# Antibody swaps against a C-X-C motif chemokine

The target is a C-X-C motif chemokine: MLLLLLLAIHRQATGTIVASELRCQCLNTVQRIDFQDIQSLKVTPPGPHCQQTEVIATLKNGQDVCLNPEAPLVQRIIQKILKT

The starting antibody Fv, with heavy chain (HC) and light chain (LC) each numbered sequentially: VH: DVQLQESGPSLVKPSQTLSLTCSVTGDSIATGIWSWIRKFPGNRLEYMGYVDFFGYAYYNPSLKSRISITRDTSKNQYYLDLNSVTTEDTATYYCANLNYGYWGQGTLVTVSA VL: DIVLTQSPATLSVTPGNSVSLSCRASQSVYTSLHWYQQKSHESPRLLIKAASTLMSGIPSRFSGSGSGTDFTLSINSVETEDFGMYFCQQDKKEPVTFGGGTKLEIK

Folding the sequences together gives this model.
């Protein structure tokens, strides 16, 4: 009785976690971008929609570009913007 | 009208340090990513690394601790130092900003005794 | 490192005809693949950025297509100034790598 109840609870929690990765906005990322091209930056931490950190730059020309959050240059850009 | 120009010695002896300068006109290097690329005999291109707009460098792991890339924004120049060269480092060296497709004319550096 | 394999190594063409040059990546680079032309004793010239974006000042007879691992540079109605070397380059993953090149020559 108790073991079957515990297994059912574990299945529900596991299913919920897996479903959270279906809505990532960034399908592709770039490693490099010139700082002078960036108008704004949005950093979205992992959450229900995506288990990956997403970094989206809005360029001065109005286009959005996804940046690789693991790229060393991108990490430096994030640190500079967050420290201002 | 952005121009890049490599300068430095055309002949370097084995075990010495190869040092090159890239002079940039028409744009400031302070806001960009500035690269060194070399082309070996036989047309093989190798990306060497860059210096970024924070002044930090990235180096191709194939060059490990032999390479240093630095800049001087007051002179609008950036530099390549390649230590302990061998004849296998004979190549045409280019400075470039790959984001905009800016390349210098290239400078041939021969490593020989 | 991501290996870029260009084929053919040499392509002979009569001016006026159209050609296609291939670049294949050893793993997906999505659209982070760029095309260059290099003529003898000149620096590389960026033709196509991000697989398909024609750079300003490049003739419209040049076009790029593909994504992932299989990419094509097309030249419609080759002109005499188009002969030379063509390279692909990826920047999806460090280090940046280049293909071995395709030589376009007059038939």
């Amino acid at each position: 009785m108790l073991l079957l109840l515990l297994l059912a609870i574990h299945r529900q929690a596991t299913g919920t976690i897996v479903a959270s990765e279906l809505r990532c906005q960034c399908l592709n990322t770039v490693q490099r971008i010139d700082f002078q091209d960036i108008q704004s930056l949005k950093v979205t931490p992992p959450g229900p929609h995506c288990q990956q950190t997403e970094v989206i730059a809005t360029l001065k020309n109005g286009q959005d570009v996804c940046l690789n959050p693991e790229a060393p240059l991108v990490q430096r850009i994030i640190q500079k913007i967050l420290k201002t | 009208d952005v121009q890049l120009q490599e300068s430095g010695p055309s002949l370097v002896k084995p075990s010495q340090t190869l040092s090159l300068t890239c002079s940039v006109t028409g744009d400031s290097i302070a806001t960009g990513i500035w690269s060194w690329i070399r082309k070996f005999p036989g047309n093989r291109l190798e990306y060497m690394g860059y210096v970024d707009f924070f002044g930090y460098a990235y180096y191709n792991p194939s060059l490990k601790s032999r390479i240093s890339i630095t800049r001087d924004t007051s002179k609008n120049q950036y530099y390549l130092d390649l230590n302990s060269v061998t004849t296998e480092d004979t190549a045409t060296y280019y400075c470039a900003n790959l984001n905009y497709g800016y390349w210098g004319q290239g400078t041939l550096v021969t490593v020989s005794a | 490192d991501i290996v870029l394999t260009q084929s053919p190594a040499t392509l002979s063409v009569t001016p006026g005809n159209s050609v296609s040059l291939s670049c294949r990546a050893s793993q997906s680079v999505y659209t982070s693949l760029h095309w260059y032309q290099q003529k003898s004793h000149e620096s590389p010239r960026l033709l196509i950025k991000a697989a398909s974006t024609l750079m300003s000042g490049i003739p419209s007879r040049f076009s790029g297509s593909g994504s992932g691992t299989d990419f094509t540079l097309s030249i419609n109605s080759v002109e005499t100034e188009d002969f030379g070397m063509y390279f692909c380059q990826q920047d999806k993953k460090e280090p940046v790598t280049f293909g071995g090149g395709t030589k376009l020559e007059i038939k």

All structures and effects on binding here are computational predictions, not measurements.

## Mutant 1

Problem: True or false: swapping HC Tyr56 to Phe changes predicted binding very little.

Solution: True. Either ring at this CDR-H2 position rests against target Arg76, so the hydroxyl appears dispensable. The starting design remains the parent sequence.

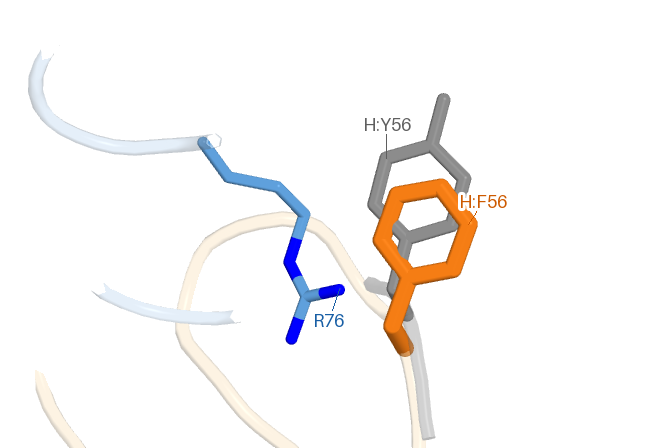
HC Tyr56 to Phe beside target Arg76, with the old side chain gray, the new one orange and the target blue. These views use one predicted model apiece and draw its polar contacts as dashes; a bond that most other predictions lack is treated as absent in the text.

## Mutant 2

Problem: Do HC Tyr50 to Trp, Phe53 to Ile and Asn99 to Tyr make the binder less effective?

Solution: No, it is predicted to be about equally effective, and the parent sequence stays. HC Trp50 adds contact with target Leu73, and HC Tyr99 hydrogen-bonds to target Asp37 instead of Asp34. HC Ile53 keeps target Phe35 but loses Asp34, Leu73 and Ile77. Gains and losses may cancel.

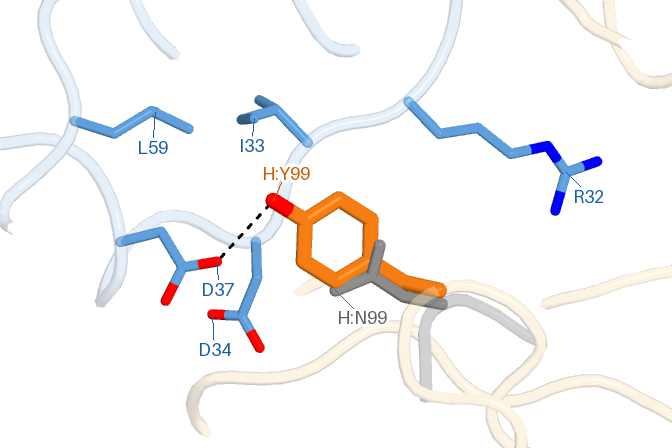
HC Asn99 to Tyr near target Ile33, Asp34 and Asp37.

## Mutant 3

Problem: Does HC Asn99 to Arg weaken the interaction?

Solution: No, the predicted interaction tightens. In CDR-H3, a hydrogen bond to target Asp34 gives way to salt bridges with Asp34 and Asp37. Matching this acidic patch with a positive charge likely outweighs the hydrogen bonds lost from HC Thr31 and Tyr100. The swap joins the parent sequence.

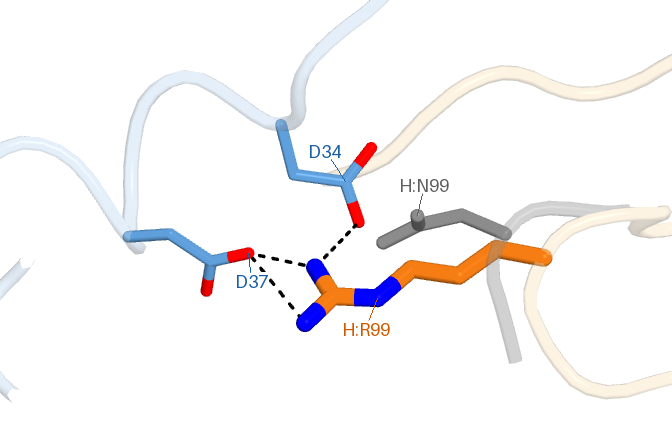
HC Asn99 to Arg with target Asp34 and Asp37.

## Mutant 4

Problem: Does HC Tyr100 to Arg undermine what the parent sequence already does well?

Solution: No, predicted binding keeps pace, though the swap is not kept. The tyrosine only grazes target Asp34 and Gln36, whereas arginine forms a salt bridge with Asp34. HC Arg99 already pairs with that aspartate, so further charge may add little.

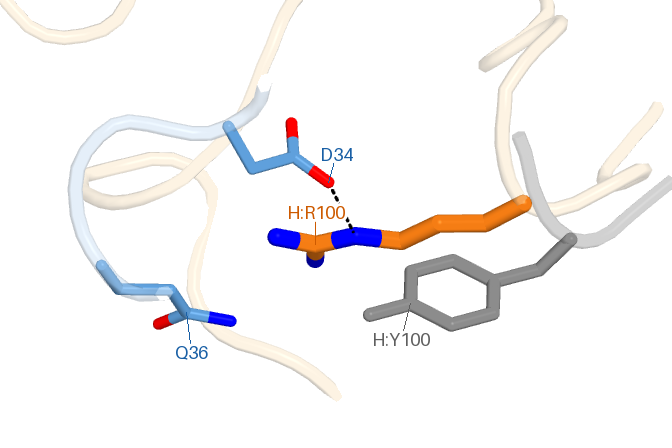
HC Tyr100 to Arg with target Asp34 and Gln36.

## Mutant 5

Problem: True or false: the LC Asp91 to Val mutant binds less tightly than the parent sequence.

Solution: True, predicted binding is far weaker, and the swap is dropped. This CDR-L3 aspartate merely brushes target Gln31, and valine makes no lasting contact. HC Thr31 also loses its packing against target Gln36. These small changes do not explain so large a loss; the aspartate may support the loop's shape.

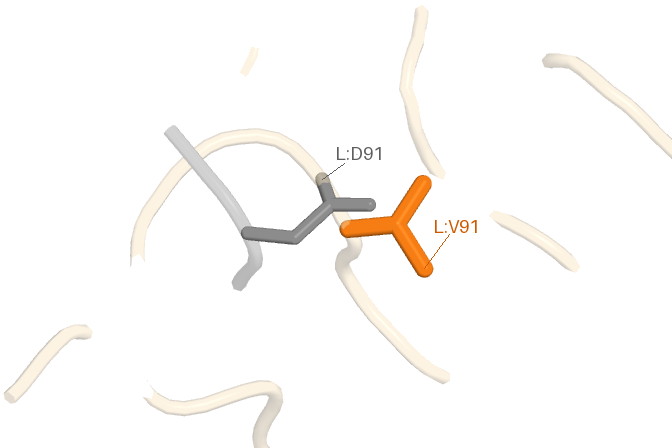
LC Asp91 to Val, with no target residue close enough to draw.

## Mutant 6

Problem: If the binder carried HC Gly32 to Arg, Ala57 to Pro and Tyr100 to Ser, would binding get stronger?

Solution: No, modelled binding stays about the same, so the parent sequence stands. HC Arg32 in CDR-H1 forms salt bridges with target Asp34 and Asp37, but HC Arg99 loses its bridge to Asp34, suggesting that the arginines compete. HC Pro57 and Ser100 make little or no contact.

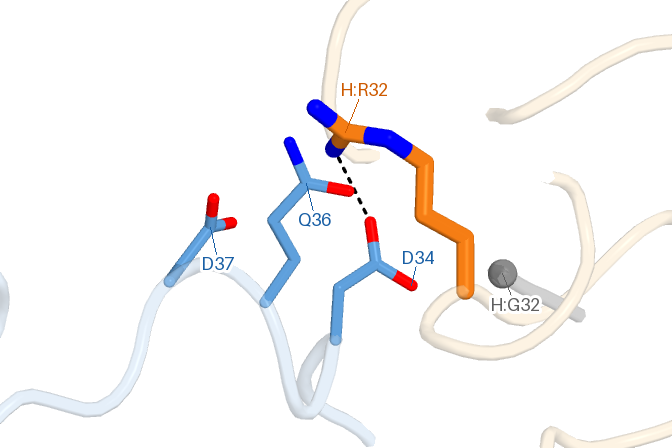
HC Gly32 to Arg with target Asp34, Gln36 and Asp37.

## Mutant 7

Problem: True or false: HC Gly32 to Lys, with LC Tyr30 to Phe, Ser32 to Asn and Lys93 to Leu, changes binding very little.

Solution: False; predicted binding improves, and all four swaps enter the parent sequence. In CDR-L1, where serine has no stable contact, LC Asn32 hydrogen-bonds to target Asn28 and the backbone of Thr29. LC Phe30 still lies against target Asn28 but gives up a hydrogen bond to the Leu27 backbone. HC Lys32 and LC Leu93 only skim the target. The new polar contacts plausibly help, but no swap is tested alone.

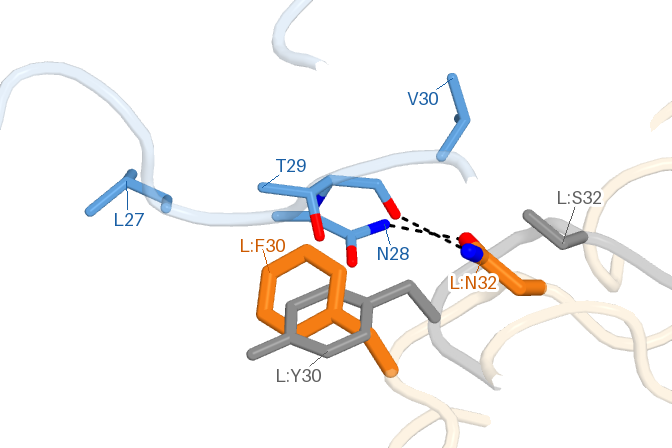
LC Tyr30 to Phe and Ser32 to Asn along target Leu27, Asn28, Thr29 and Val30.

## Mutant 8

Problem: Do HC Tyr50 to Lys, HC Tyr58 to Asp and LC Phe30 to Asn render the binder less effective?

Solution: Yes, it is predicted to be less effective, and the swaps are discarded. HC Lys50 loses the tyrosine's contacts with target Arg32 and Arg76. HC Asp58 trades packing against target Pro72 for a salt bridge with Arg76. LC Asn30 hydrogen-bonds to target Asn28, but LC Asn32 and Lys92 stop doing so. The new polar contacts seem poor compensation for the rings.

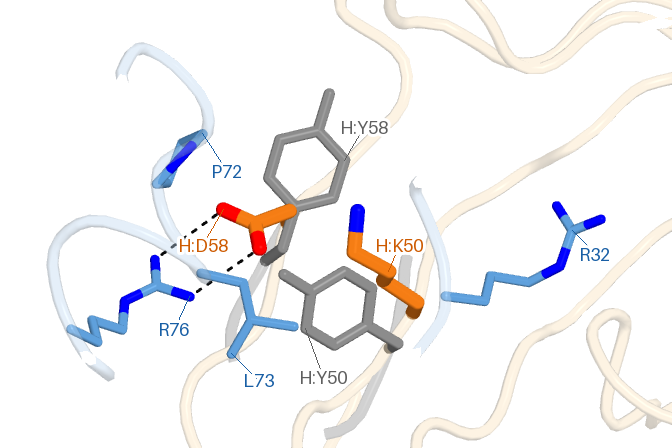
HC Tyr50 to Lys and Tyr58 to Asp near target Arg32, Pro72, Leu73 and Arg76.

## Mutant 9

Problem: Do HC Ile33 to Leu, Tyr50 to Ile, Phe54 to Val and Tyr56 to Gly weaken the interaction?

Solution: Yes, the computed interaction is much weaker, so none is kept. HC Leu33 and Ile50 both meet target Arg32, but HC Val54 and Gly56 surrender most of the packing against target Phe35, Arg76, Ile77 and Lys80. Small side chains probably cannot cover this helical surface as the rings do.

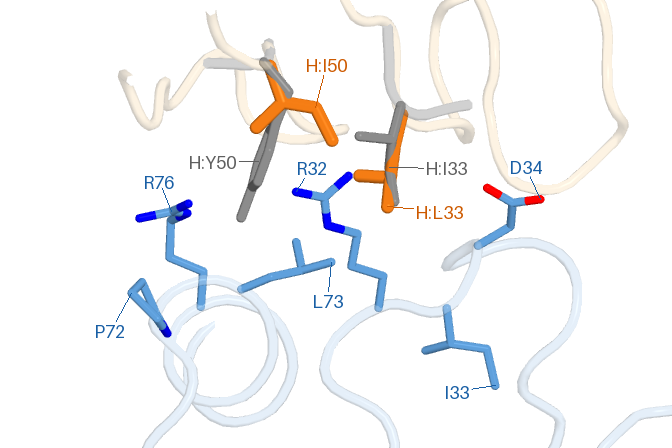
HC Ile33 to Leu and Tyr50 to Ile near target Arg32, Leu73 and Arg76.

## Mutant 10

Problem: Do LC Phe30 to Val, Asp91 to Trp and Glu94 to Leu undermine what the parent sequence does well?

Solution: Yes, they severely undermine predicted binding and are dropped. The mutant cannot be placed reliably on the target, so its contacts are unknown. Possible causes include replacing LC Asp91 again and removing the charge that pairs LC Glu94 with target Arg32.

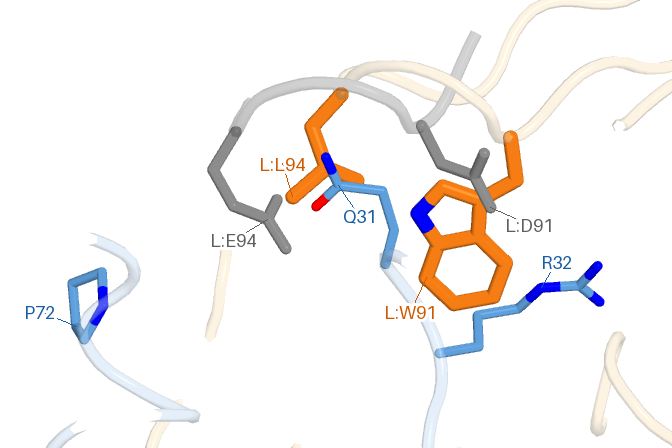
LC Glu94 to Leu and Asp91 to Trp with target Gln31, Arg32 and Pro72.

## Mutant 11

Problem: True or false: the mutant with HC Gly101 to Ala, LC Ser52 to Thr and LC Val96 to Pro binds less tightly than the parent sequence.

Solution: False; it is predicted to bind more tightly and becomes the parent sequence. HC Ala101 and LC Thr52 make no persistent target contact, and LC Pro96, like valine, only grazes target Arg32. HC Ile33 regains packing against that arginine. The contacts leave the gain largely unexplained, though alanine and proline might steady their loops.

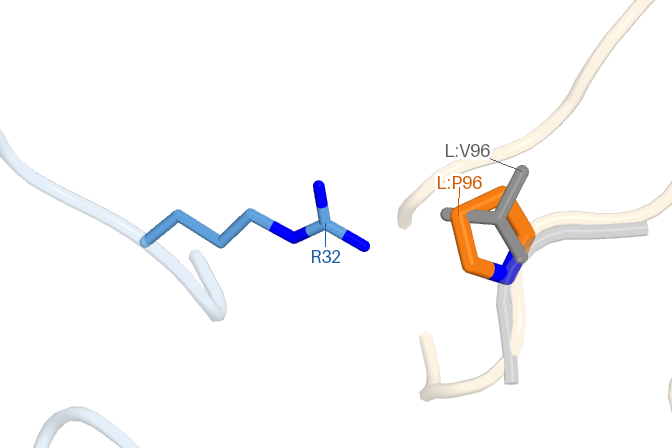
LC Val96 to Pro beside target Arg32.

## Mutant 12

Problem: If the binder carried HC Ile33 to Val, HC Arg99 to Lys, LC Met55 to Glu and LC Pro96 to Val, would binding get stronger?

Solution: No, it is expected to weaken instead, and the parent sequence stays. HC Lys99 settles against target Arg32 and Ile33 without bridging to Asp34 or Asp37, hinting that arginine's shape matters alongside its charge. HC Val33 and Tyr50 lose packing against target Arg32, while the LC swaps leave their own contacts unchanged. No single swap can be blamed.

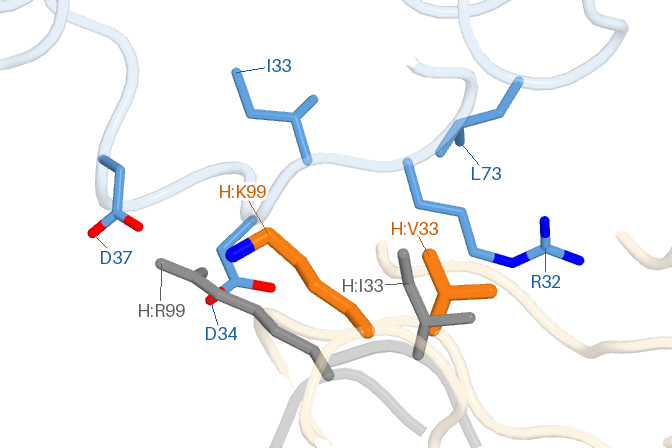
HC Arg99 to Lys and Ile33 to Val among target Arg32, Ile33, Asp34, Asp37 and Leu73.

## Mutant 13

Problem: True or false: HC Tyr50 to Arg, Phe53 to Lys and Arg99 to Tyr, with LC Phe30 to Val, change binding very little.

Solution: False; predicted binding deteriorates sharply, and the swaps are rejected. No trustworthy bound arrangement emerges, so any explanation is tentative. The mutant removes the charge facing target Asp34 and Asp37, and puts positive charges where rings meet target Arg32 and the hydrophobic Phe35, Leu73 and Ile77.

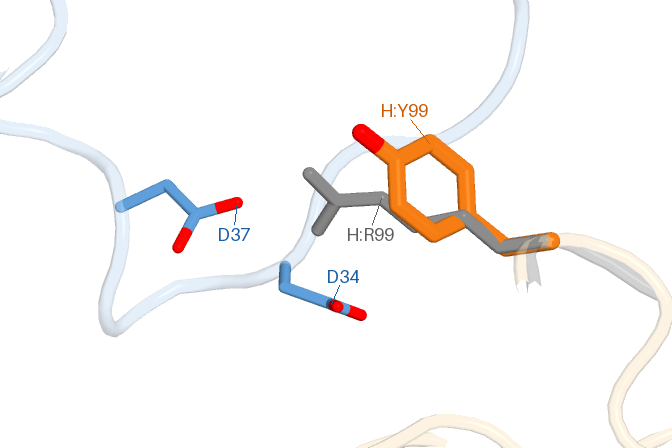
HC Arg99 to Tyr, overlaid on the parent sequence's pose, with target Asp34 and Asp37.

## Mutant 14

Problem: Does HC Leu98 to Ile render the binder less effective?

Solution: No, it is modelled as about equally effective and is not adopted. Both CDR-H3 side chains only brush target Arg32. HC Arg99 loses packing against target Asp34 but keeps its salt bridges, which may be why little changes.

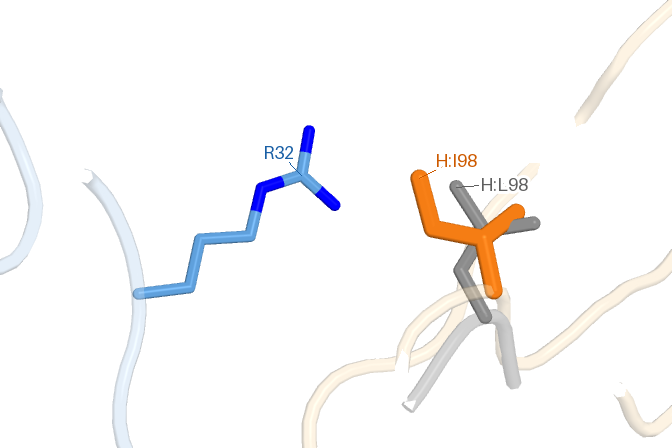
HC Leu98 to Ile beside target Arg32.

## Mutant 15

Problem: Do HC Ile33 to Val, Tyr56 to Phe and Tyr58 to Gly, with LC Asn32 to Arg, weaken the interaction?

Solution: Yes, the predicted interaction weakens greatly, and none is kept. HC Val33 scarcely reaches target Arg32 and Leu73, and HC Gly58 loses target Pro72. LC Arg32 lies against target Val30 instead of hydrogen-bonding to Asn28 and Thr29. These losses probably add up; HC Phe56, tolerated alone earlier, is a less likely cause.

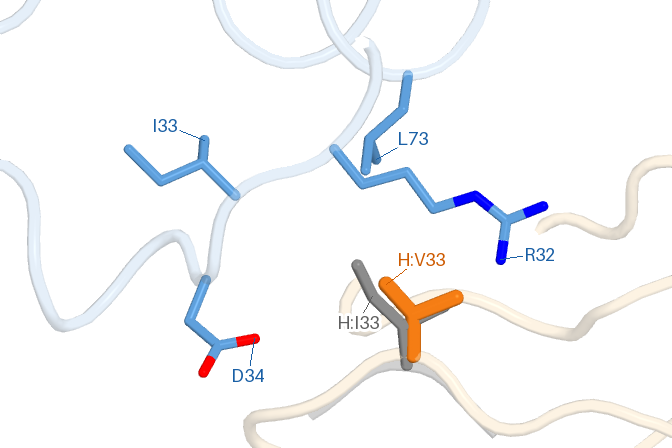
HC Ile33 to Val near target Arg32, Ile33, Asp34 and Leu73.

## What this target wants

Mutant 11 is the best design overall, with far better predicted binding than the start. It carries HC Lys32, Arg99 and Ala101, and LC Phe30, Asn32, Thr52, Leu93 and Pro96.

Its sequence: VH: DVQLQESGPSLVKPSQTLSLTCSVTGDSIATKIWSWIRKFPGNRLEYMGYVDFFGYAYYNPSLKSRISITRDTSKNQYYLDLNSVTTEDTATYYCANLRYAYWGQGTLVTVSA VL: DIVLTQSPATLSVTPGNSVSLSCRASQSVFTNLHWYQQKSHESPRLLIKAATTLMSGIPSRFSGSGSGTDFTLSINSVETEDFGMYFCQQDKLEPPTFGGGTKLEIK

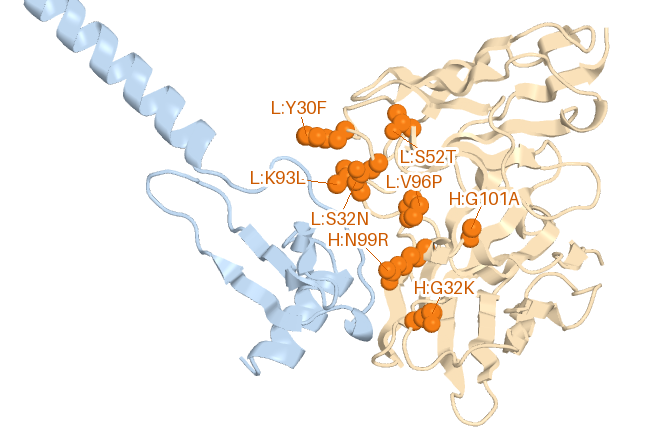
The whole final complex, with the target pale blue, the binder pale orange and side chains that differ from the start as orange spheres.

The predictions favor arginine at HC 99, facing target Asp34 and Asp37, the only gain traced to a single swap. Further arginines nearby bring no evident benefit.

Largely on evidence from combined swaps, they also favor bulky hydrophobic or aromatic side chains at HC 33, 50, 53, 54, 56 and 58, covering target Arg32, Phe35 and the helix from Pro72 to Lys80. Acidic HC Asp52 and LC Glu94 pair with target Arg76 and Arg32, respectively. At the target loop around Asn28, the favored design offers a ring at LC 30 and hydrogen bonds from LC Asn32 and Lys92.

The predictions argue against replacing LC Asp91, despite its slight contact, and against combinations that exchange the CDR-H2 rings for very small or charged side chains.